The target is a glutaredoxin domain-containing protein from Phaeovulum sp. Its binding site is largely helical, with adjoining loops and a little strand.

Target sequence: MATTKIDIYTRPGCGYCVAAKRLLVQHNLPFKEYDLSIPEHADALHQRAPQARTVPQIFVGALHIGGFDNLNQKLSGRQDKPQ

The binder is an antibody Fv, starting from: VH: QVQLPESGPRLVKPSETLSLTCSVSGESISGGEYFWTWIRQHPGKGLEWIGNILDKSLTSYSPSLKTRLTISIDTSKNQFYLRLNSATAADTAVYYCAREAFISDIDGGYGFILDVWGQGTTVTVSS VL: DIVMTQSPLSLPVTPGEPASISCRSSQSLLTSYGNNLLDWYLQKPGQSPQLLIYLASNRFSGVPDRFSGSGSGTYFTLKISRVEAEDVGVYYCMQTRQLPYTFGQGTKVEIK

Predicted complex (target, then binder):
């Protein structure tokens, strides 16, 4: 079974980045984290979402989900979501 | 060093609101990576997670308490708060504040720990 | 809610002897990363709880190596290889796999 790839772009000291990772971990959704302090990761984000100005930014495959609020809204329909 | 002293009235009458303050020292409560947490411990029973807060827009509450519960934060005072309305004798407990940290294992694991705890404050709900 | 069940609830020990505490969860605590969201805390008499073990088997900073944790899925064990007088108190397991976070009932360890 193919595993859906989740990418999250983050910065150190970002509370909503931690909140997003918490949602993913507790929903049992594996992800790869890309720290934007690394220039290659910042370049990659710019190519994937040129208009994104905030962190976190989350992708499911090629689909840009958006930030924490978008992820949280997407997951609110899952039966195992946090309270 | 980070410290989390709790404060508030030791005695609360039934039907009144239980209100506690956690004062964070040694780091700023704003802009950080931590969830600020309330835990309580009932007489002769174990520990109960009450809820936590990242900022004014993101809180989580225990389902058993959420209809009576508000957790709030004041970054200018470096404090977060517990309000529990309509107190009953069942709310008698030692109340702790704690810091929830997201931790990465060297082996690639992720977890959540309560790495700093306050000293606890006893609240009695009695007529 | 995930129910956490500890055994035994009371554990009298002789100093210098080993001690073992078990914790069982009503649901698996294992994540897709292969780690278990299970932590152990000790509350010494008159003190707040303090973290001992995180992610089932990792000792927190400053915790003596006589403490070890093991287990996976729904069954976990905390072991003290040689109990010392300072190890008395109540031991709690806690799951962080899902909200609300829940604790076991506690295991009181005391010198007999």
């Amino acid at each position: 079974m193919a595993t859906t790839k989740i990418d999250i772009y983050t910065r150190p000291g970002c509370g909503y980045c931690v909140a997003a990772k918490r949602l993913l971990v507790q929903h049992n959704l594996p992800f790869k984290e890309y720290d934007l302090s690394i220039p290659e990761h910042a370049d990659a984000l710019h190519q994937r979402a040129p208009q994104a100005r905030t962190v976190p930014q989350i992708f499911v495959g090629a689909l840009h989900i958006g930030g924490f609020d978008n992820l949280n809204q997407k997951l609110s329909g899952r039966q195992d979501k946090p309270q | 060093q980070v410290q989390l002293p709790e404060s508030g009235p030791r005695l609360v009458k039934p039907s009144e609101t239980l209100s506690l303050t956690c004062s964070v020292s040694g780091e700023s409560i704003s802009g950080g990576e931590y969830f600020w947490t309330w835990i309580r411990q009932h007489p002769g029973k174990g520990l109960e997670w009450i809820g936590n807060i990242l900022d004014k827009s993101l809180t989580s509450y225990s389902p058993s308490l959420k209809t009576r519960l508000t957790i709030s934060i004041d970054t200018s005072k470096n404090q977060f708060y517990l309000r529990l309305n309509s107190a009953t004798a069942a709310d008698t407990a030692v109340y702790y504040c704690a810091r929830e940290a997201f931790i990465s294992d060297i082996d690639g694991g992720y977890g959540f720990i309560l790495d700093v705890w306050g000293q606890g404050t006893t609240v009695t709900v009695s007529s | 809610d995930i129910v956490m069940t500890q055994s035994p609830l009371s554990l009298p020990v002789t100093p210098g002897e080993p001690a073992s505490i078990s914790c069982r969860s009503s649901q698996s605590l294992l994540t897709s990363y292969g780690n278990n969201l299970l932590d152990w805390y000790l509350q010494k008499p008159g003190q707040s709880p303090q973290l001992l073990i995180y992610l089932a088997s990792n000792r927190f900073s400053g915790v003596p190596d006589r403490f070890s944790g093991s287990g996976s899925g729904t069954y976990f064990t905390l072991k003290i290889s040689r109990v010392e007088a300072e190890d008395v108190g109540v031991y709690y397991c806690m799951q962080t796999r899902q909200l609300p976070y829940t604790f076991g009932q506690g295991t009181k360890v005391e010198i007999k």

Binder residues carry H: or L: for the heavy or light chain, and target residues have no prefix. Numbering is sequential along each chain. All structures and effects described here are computational predictions, not measurements.

For binding to the target, H:Leu54Ser is predicted to be very harmful. In the starting design, our first running best, this CDR-H2 leucine rests against Gly15 and Tyr16. Serine yields no reliable model of the complex, plausibly because a small polar group cannot replace that nonpolar cover.

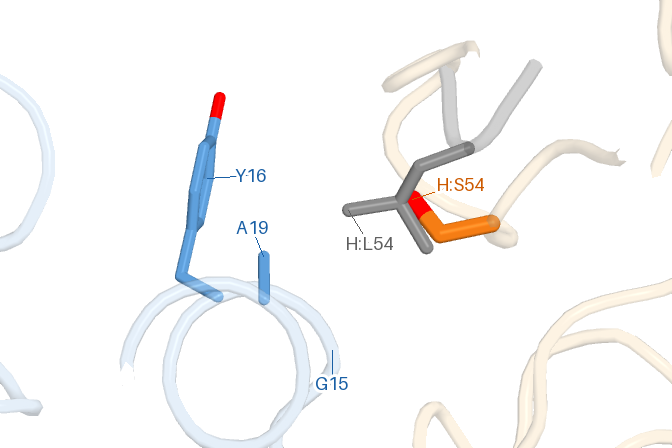
H:Leu54Ser near Gly15, Tyr16 and Ala19, with the old side chain gray, the new one orange and target residues blue. Only one of the repeated predictions is pictured each time, with dashes for its possible hydrogen bonds; the discussion ignores those that don't recur across predictions.

When L:Leu37Ile is introduced, the modelled complex is about as tight as before. Both isomers only graze Val25 from CDR-L1, so their branching probably matters little. Neutral mutations, like harmful ones, are not carried forward.

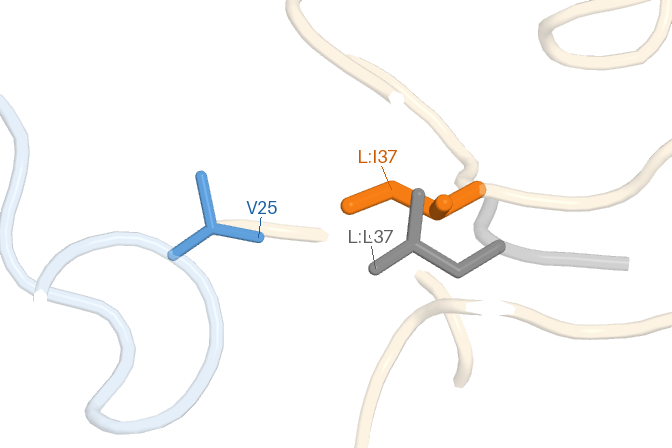
L:Leu37Ile beside Val25.

When L:Thr96Ser enters the running best, predicted binding holds steady. This CDR-L3 position loses its backbone hydrogen bond to Gln26, which suggests that the bond is dispensable.

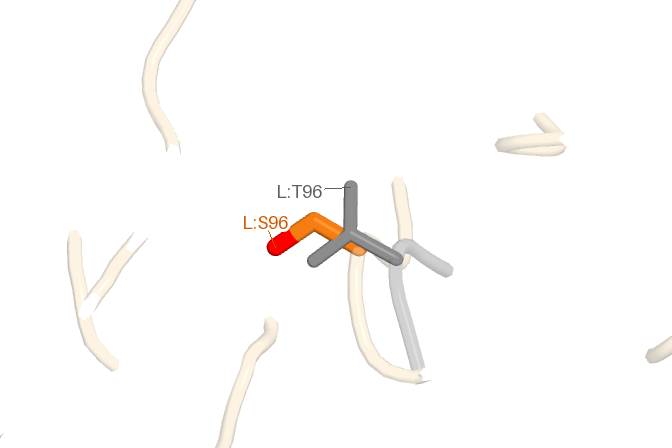
L:Thr96Ser, with no target residue close enough to draw.

With L:Leu99Thr in place, the binder is expected to match the running best. The CDR-L3 leucine skims Arg22 and Gln26, and threonine skims only Arg22, so there seems little to lose.

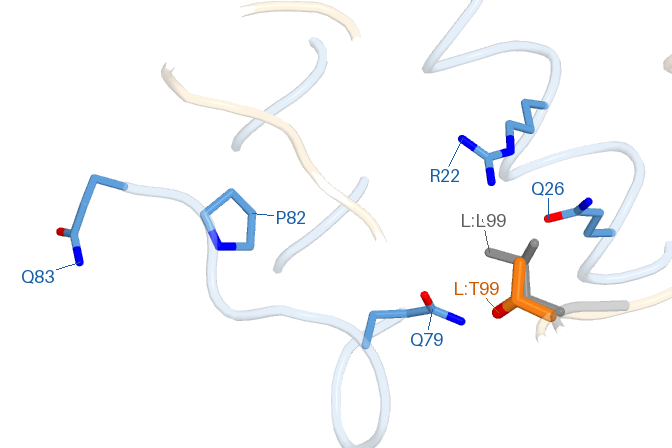
L:Leu99Thr with Arg22, Gln26 and Gln79.

H:Asp55Tyr seems to hurt predicted binding. The CDR-H2 aspartate both lies against Tyr16 and hydrogen-bonds to it. Tyrosine keeps only the packing, and H:Leu54 loses contact with Tyr16. A compact hydrogen-bond acceptor apparently suits this spot better than a second ring.

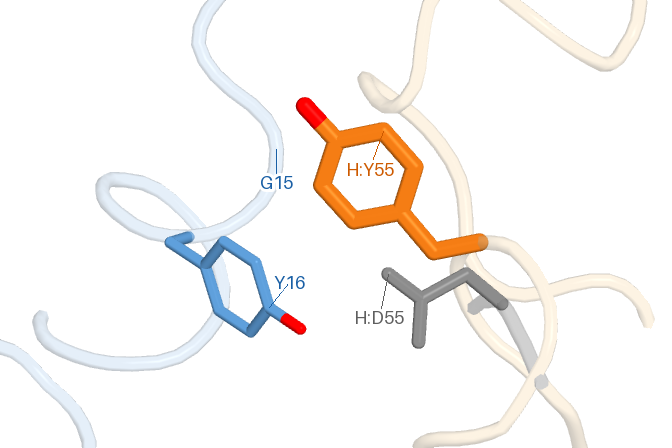
H:Asp55Tyr beside Gly15 and Tyr16.

H:Glu33Phe + L:Arg97Asn is computed to be strongly unfavorable. The CDR-H1 glutamate hydrogen-bonds to the Gly13 backbone and touches Val18, while the CDR-L3 arginine bonds to the Gln26 backbone and lies against Asn28. The variant cannot be placed confidently on the target, and we cannot divide the blame between its mutations.

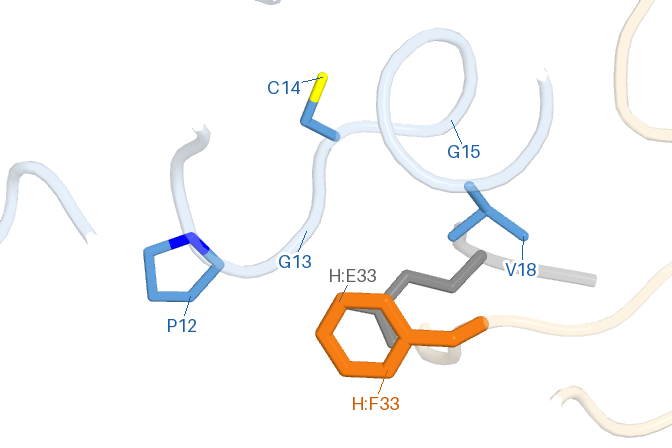
H:Glu33Phe among Pro12, Gly13, Cys14, Gly15 and Val18.

For predicted binding, L:Arg97Tyr is very harmful. No dependable binding arrangement emerges. A rigid ring presumably cannot reproduce the way a long, flexible arginine reaches both the Gln26 backbone and Asn28.

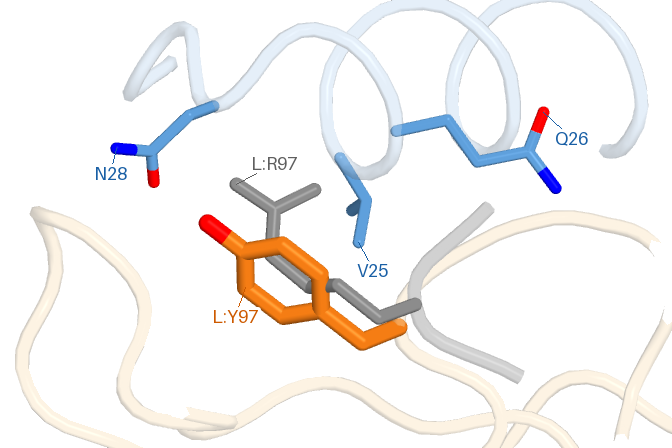
L:Arg97Tyr near Val25, Gln26 and Asn28.

When L:Thr31Trp + L:Tyr33Phe is introduced, the modelled complex is tighter, and this variant becomes the running best. In CDR-L1, threonine only brushes Val25 and Asn28, whereas tryptophan spreads over Leu24, Val25, Asn28, Leu29, Pro30 and Phe31. L:Tyr33 lies against Pro30 and Phe31 and bonds to the latter's backbone, but its replacement makes no lasting contact.

The binder also shifts: the backbones of L:Thr96 and L:Arg97 now bond to Arg22, which loses its salt bridge to H:Glu100. Covering a mostly nonpolar patch with a broad indole could explain the gain, although neither mutation is tested alone.

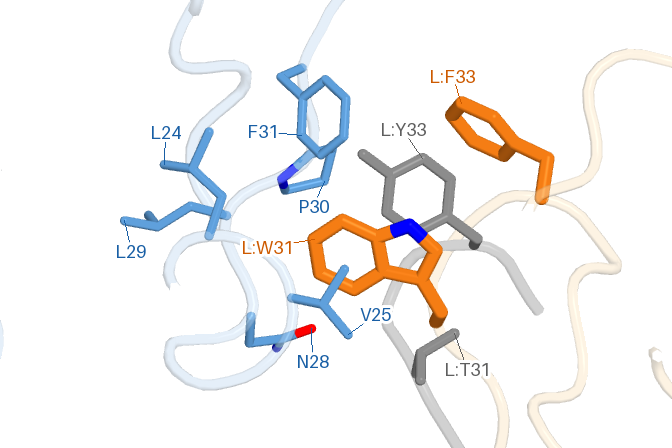
L:Thr31Trp + L:Tyr33Phe with Leu24, Val25, Asn28, Leu29, Pro30 and Phe31.

When H:Gly31Gln + L:Arg97Tyr enters the running best, predicted binding declines sharply. The CDR-H1 glycine hardly meets Gly13, whereas the arginine now hydrogen-bonds with Arg22, Val25 and Asn28. The variant gives no trustworthy structure. The earlier result for L:Arg97Tyr makes it the likelier cause, though glutamine may contribute.

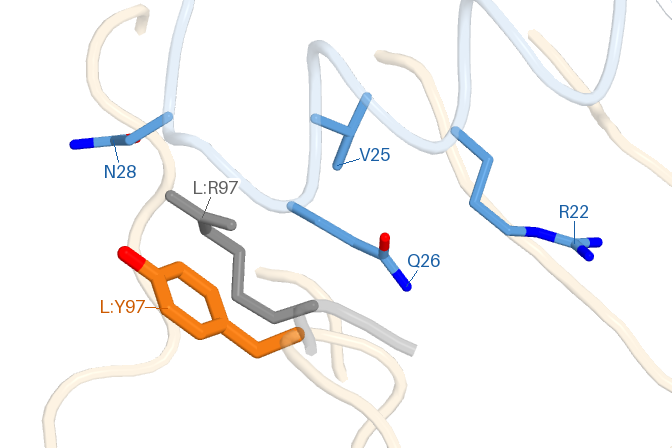
L:Arg97Tyr near Arg22, Val25, Gln26 and Asn28.

With H:Gly32Ser in place, the binder roughly matches the running best in the predictions. Either residue only skirts Gly13 and Gly15 from CDR-H1. Elsewhere, Arg22 regains its salt bridge to H:Glu100 and loses two light-chain backbone bonds, changes that may cancel.

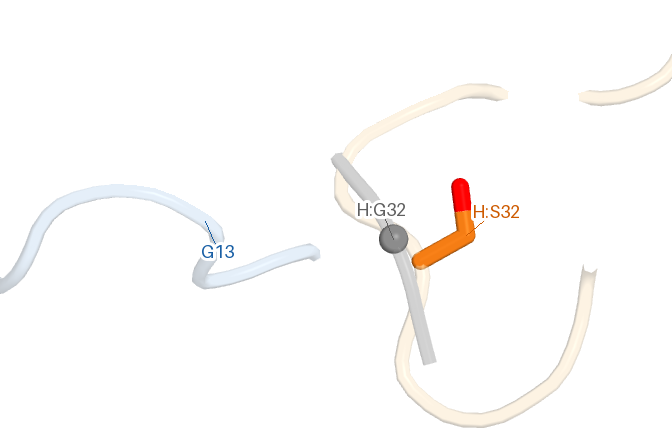
H:Gly32Ser beside Gly13.

H:Leu54Phe appears to hurt computed binding. Phenylalanine still covers Gly15 and Tyr16, but neighboring H:Asp55 no longer packs against Tyr16. Taken with the serine variant, this suggests a need for a nonpolar side chain of moderate size.

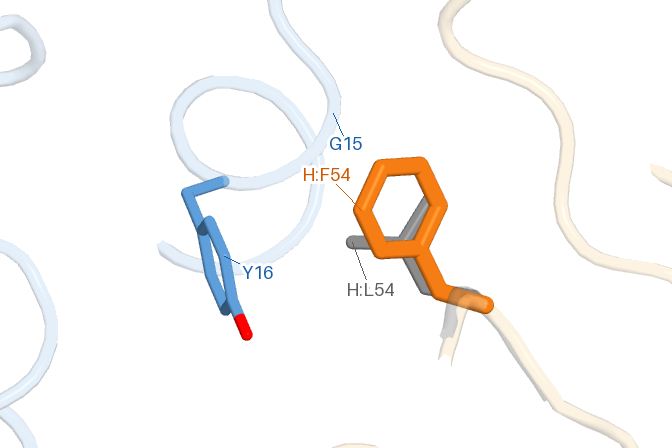
H:Leu54Phe beside Gly15 and Tyr16.

H:Glu33Asp is predicted to be strongly unfavorable. Glutamate touches Gly13 and bonds to its backbone, while aspartate leaves the binder's placement uncertain. Since the charge is unchanged, the shorter reach is a likely cause.

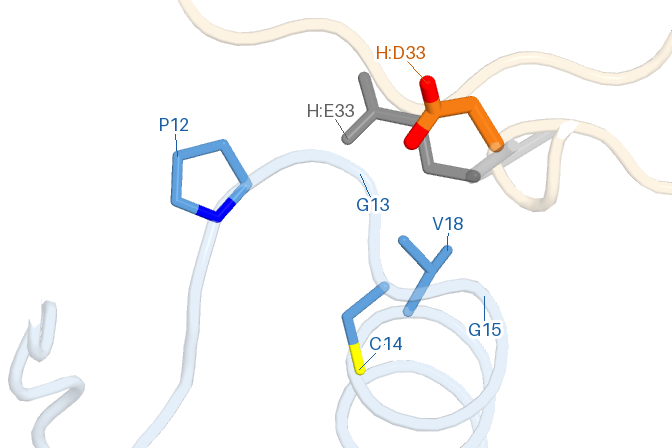
H:Glu33Asp among Pro12, Gly13, Cys14, Gly15 and Val18.

For modelled binding, H:Phe102Asp is beneficial, and it joins the running best. The CDR-H3 phenylalanine leans on Val18 and Lys21. Aspartate keeps the Val18 contact and forms a salt bridge with Lys21, so pairing with the lysine's charge seems worth more than lying against it. Other contacts rearrange too: H:Gly32 gains a backbone bond to Gly15 and H:Glu100 pairs with Arg22, while H:Glu33 loses its bond to Gly13.

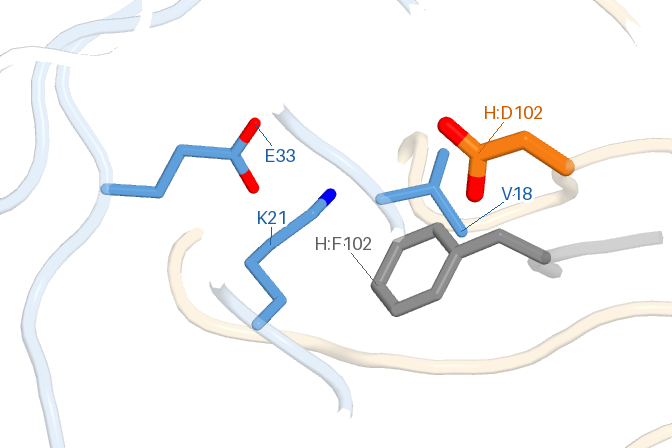
H:Phe102Asp with the target's Val18, Lys21 and Glu33.

When L:Tyr101His is introduced, the complex is predicted to be about equally tight. The CDR-L3 tyrosine hydrogen-bonds to Arg22, whereas histidine finds no steady partner, and the H:Glu100 salt bridge also goes. These links to Arg22 apparently add little, or new packing by L:Leu99 and H:Phe112 compensates.

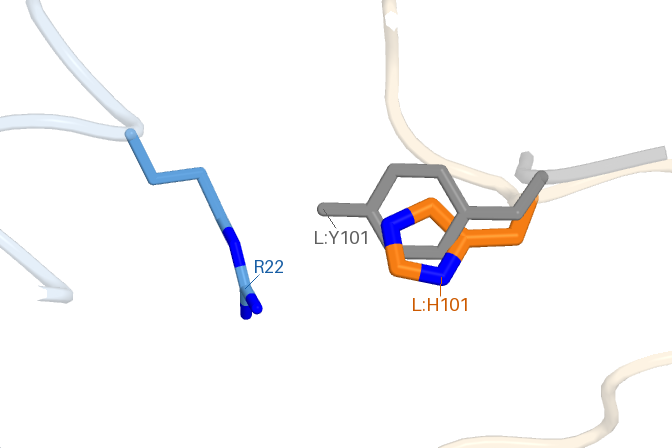
L:Tyr101His beside Arg22.

When H:Ser104Arg enters the running best, predicted binding improves greatly, and the mutation is kept. The CDR-H3 serine scarcely reaches Lys21, but arginine extends to a salt bridge with the target's Glu33. It also brings positive charge near Lys21, a cost that H:Asp102 may soften. Meanwhile H:Tyr110 gains contact with Phe31, and H:Phe112 with Val18 and Val25, so better packing may add to the benefit.

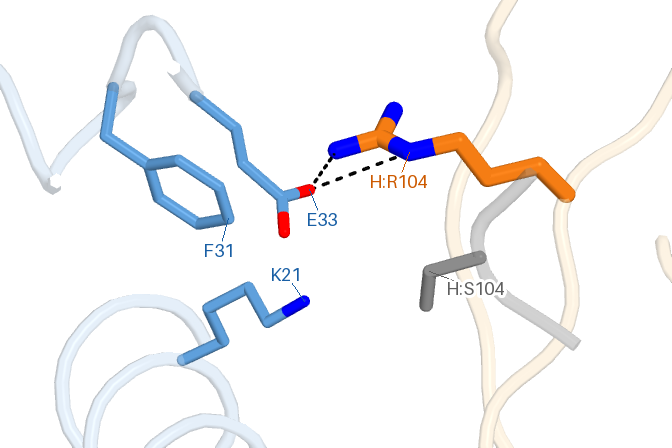
H:Ser104Arg with the target's Lys21, Phe31 and Glu33.

With H:Tyr110Asn in place, the binder is expected to underperform the running best. The CDR-H3 tyrosine spans Lys21 and Phe31, while asparagine reaches only Phe31. The ring's breadth is probably what is missed.

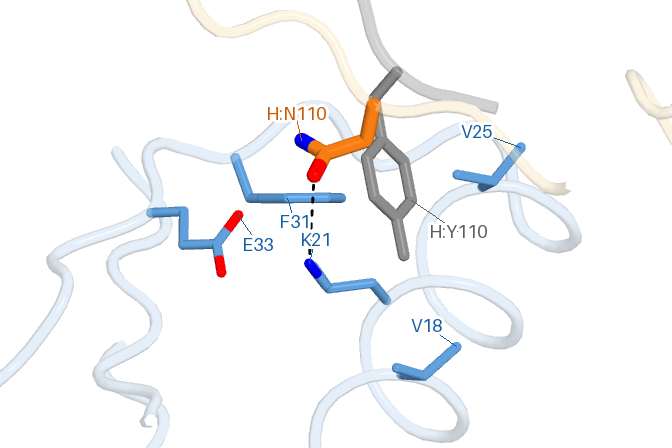
H:Tyr110Asn among the target's Val18, Lys21, Val25, Phe31 and Glu33.

H:Ser57Val seems to hurt predicted binding badly. The CDR-H2 serine sits at the fringe of Tyr16. Valine packs against that ring, but Tyr16 loses its contact with H:Leu54 and its hydrogen bond to H:Asp55. A new contact can apparently cost more than it brings.

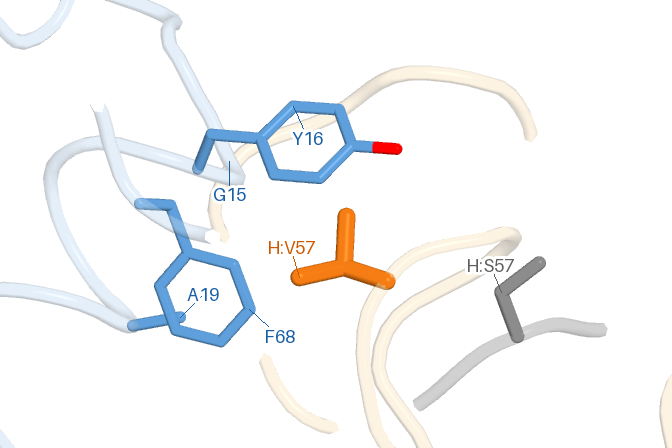
H:Ser57Val near Gly15, Tyr16, Ala19 and Phe68, with the old binder laid onto the new pose.

H:Ser57Leu is computed to be strongly unfavorable. Serine's marginal contact with Tyr16 gives way to no stable contact at all, and the few changes elsewhere do not explain so large a loss. Both variants at this position suggest a preference for a small polar residue.

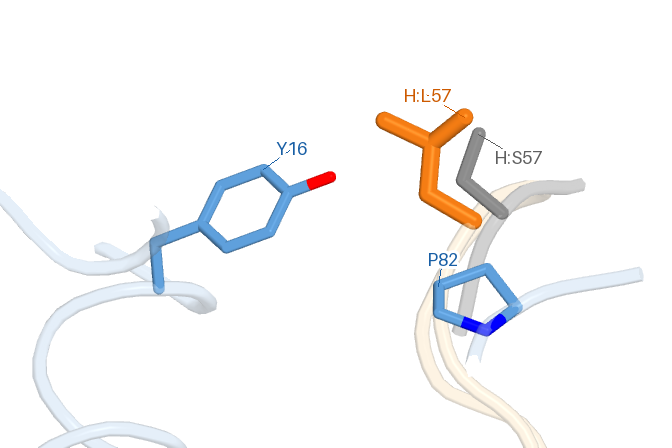
H:Ser57Leu with Tyr16 and Pro82.

The overall best design carries L:Thr31Trp + L:Tyr33Phe + H:Phe102Asp + H:Ser104Arg. Its interface is modelled with confidence, and it is predicted to bind far better than the start.

Final sequence: VH: QVQLPESGPRLVKPSETLSLTCSVSGESISGGEYFWTWIRQHPGKGLEWIGNILDKSLTSYSPSLKTRLTISIDTSKNQFYLRLNSATAADTAVYYCAREADIRDIDGGYGFILDVWGQGTTVTVSS VL: DIVMTQSPLSLPVTPGEPASISCRSSQSLLWSFGNNLLDWYLQKPGQSPQLLIYLASNRFSGVPDRFSGSGSGTYFTLKISRVEAEDVGVYYCMQTRQLPYTFGQGTKVEIK

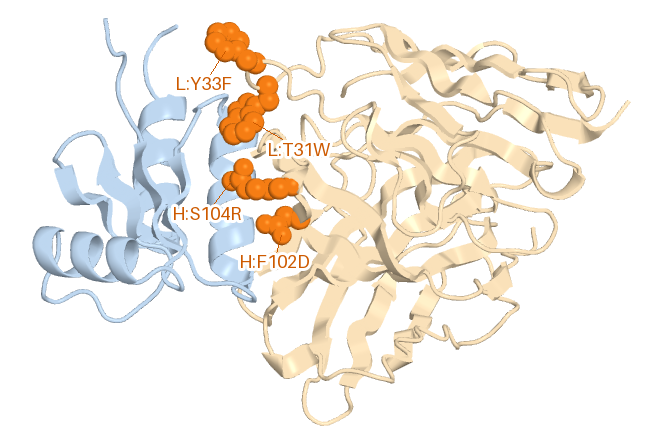
The whole final complex, with the target pale blue, the binder pale orange and side chains that differ from the start as orange spheres.

What, then, does this target want? The predictions favor complementary charges in CDR-H3: an acid at H:102 for Lys21, and a long basic side chain at H:104 for the target's Glu33. They also favor broad aromatic cover nearby, with H:Tyr110 across Lys21 and Phe31, and L:Trp31, tested only alongside L:Phe33, over Val25, Pro30 and Phe31. H:Phe35, H:Leu58 and H:Phe112 supply further nonpolar contacts, though no variant probes them.

Around Gly15 and Tyr16, the predictions favor a medium-sized nonpolar residue at H:54, a compact hydrogen-bond acceptor at H:55 and a small polar residue at H:57. Long side chains are preferred at H:Glu33, beside Gly13, and at L:Arg97, which bonds to Val25 and Asn28. The modest changes tried at L:37, L:96, L:99, L:101 and H:32 make little predicted difference. The changes to avoid, by these models, are adding bulk around Tyr16, trading H:Leu54 or H:Tyr110 for a small polar residue, and shortening H:Glu33 or putting a ring in place of L:Arg97.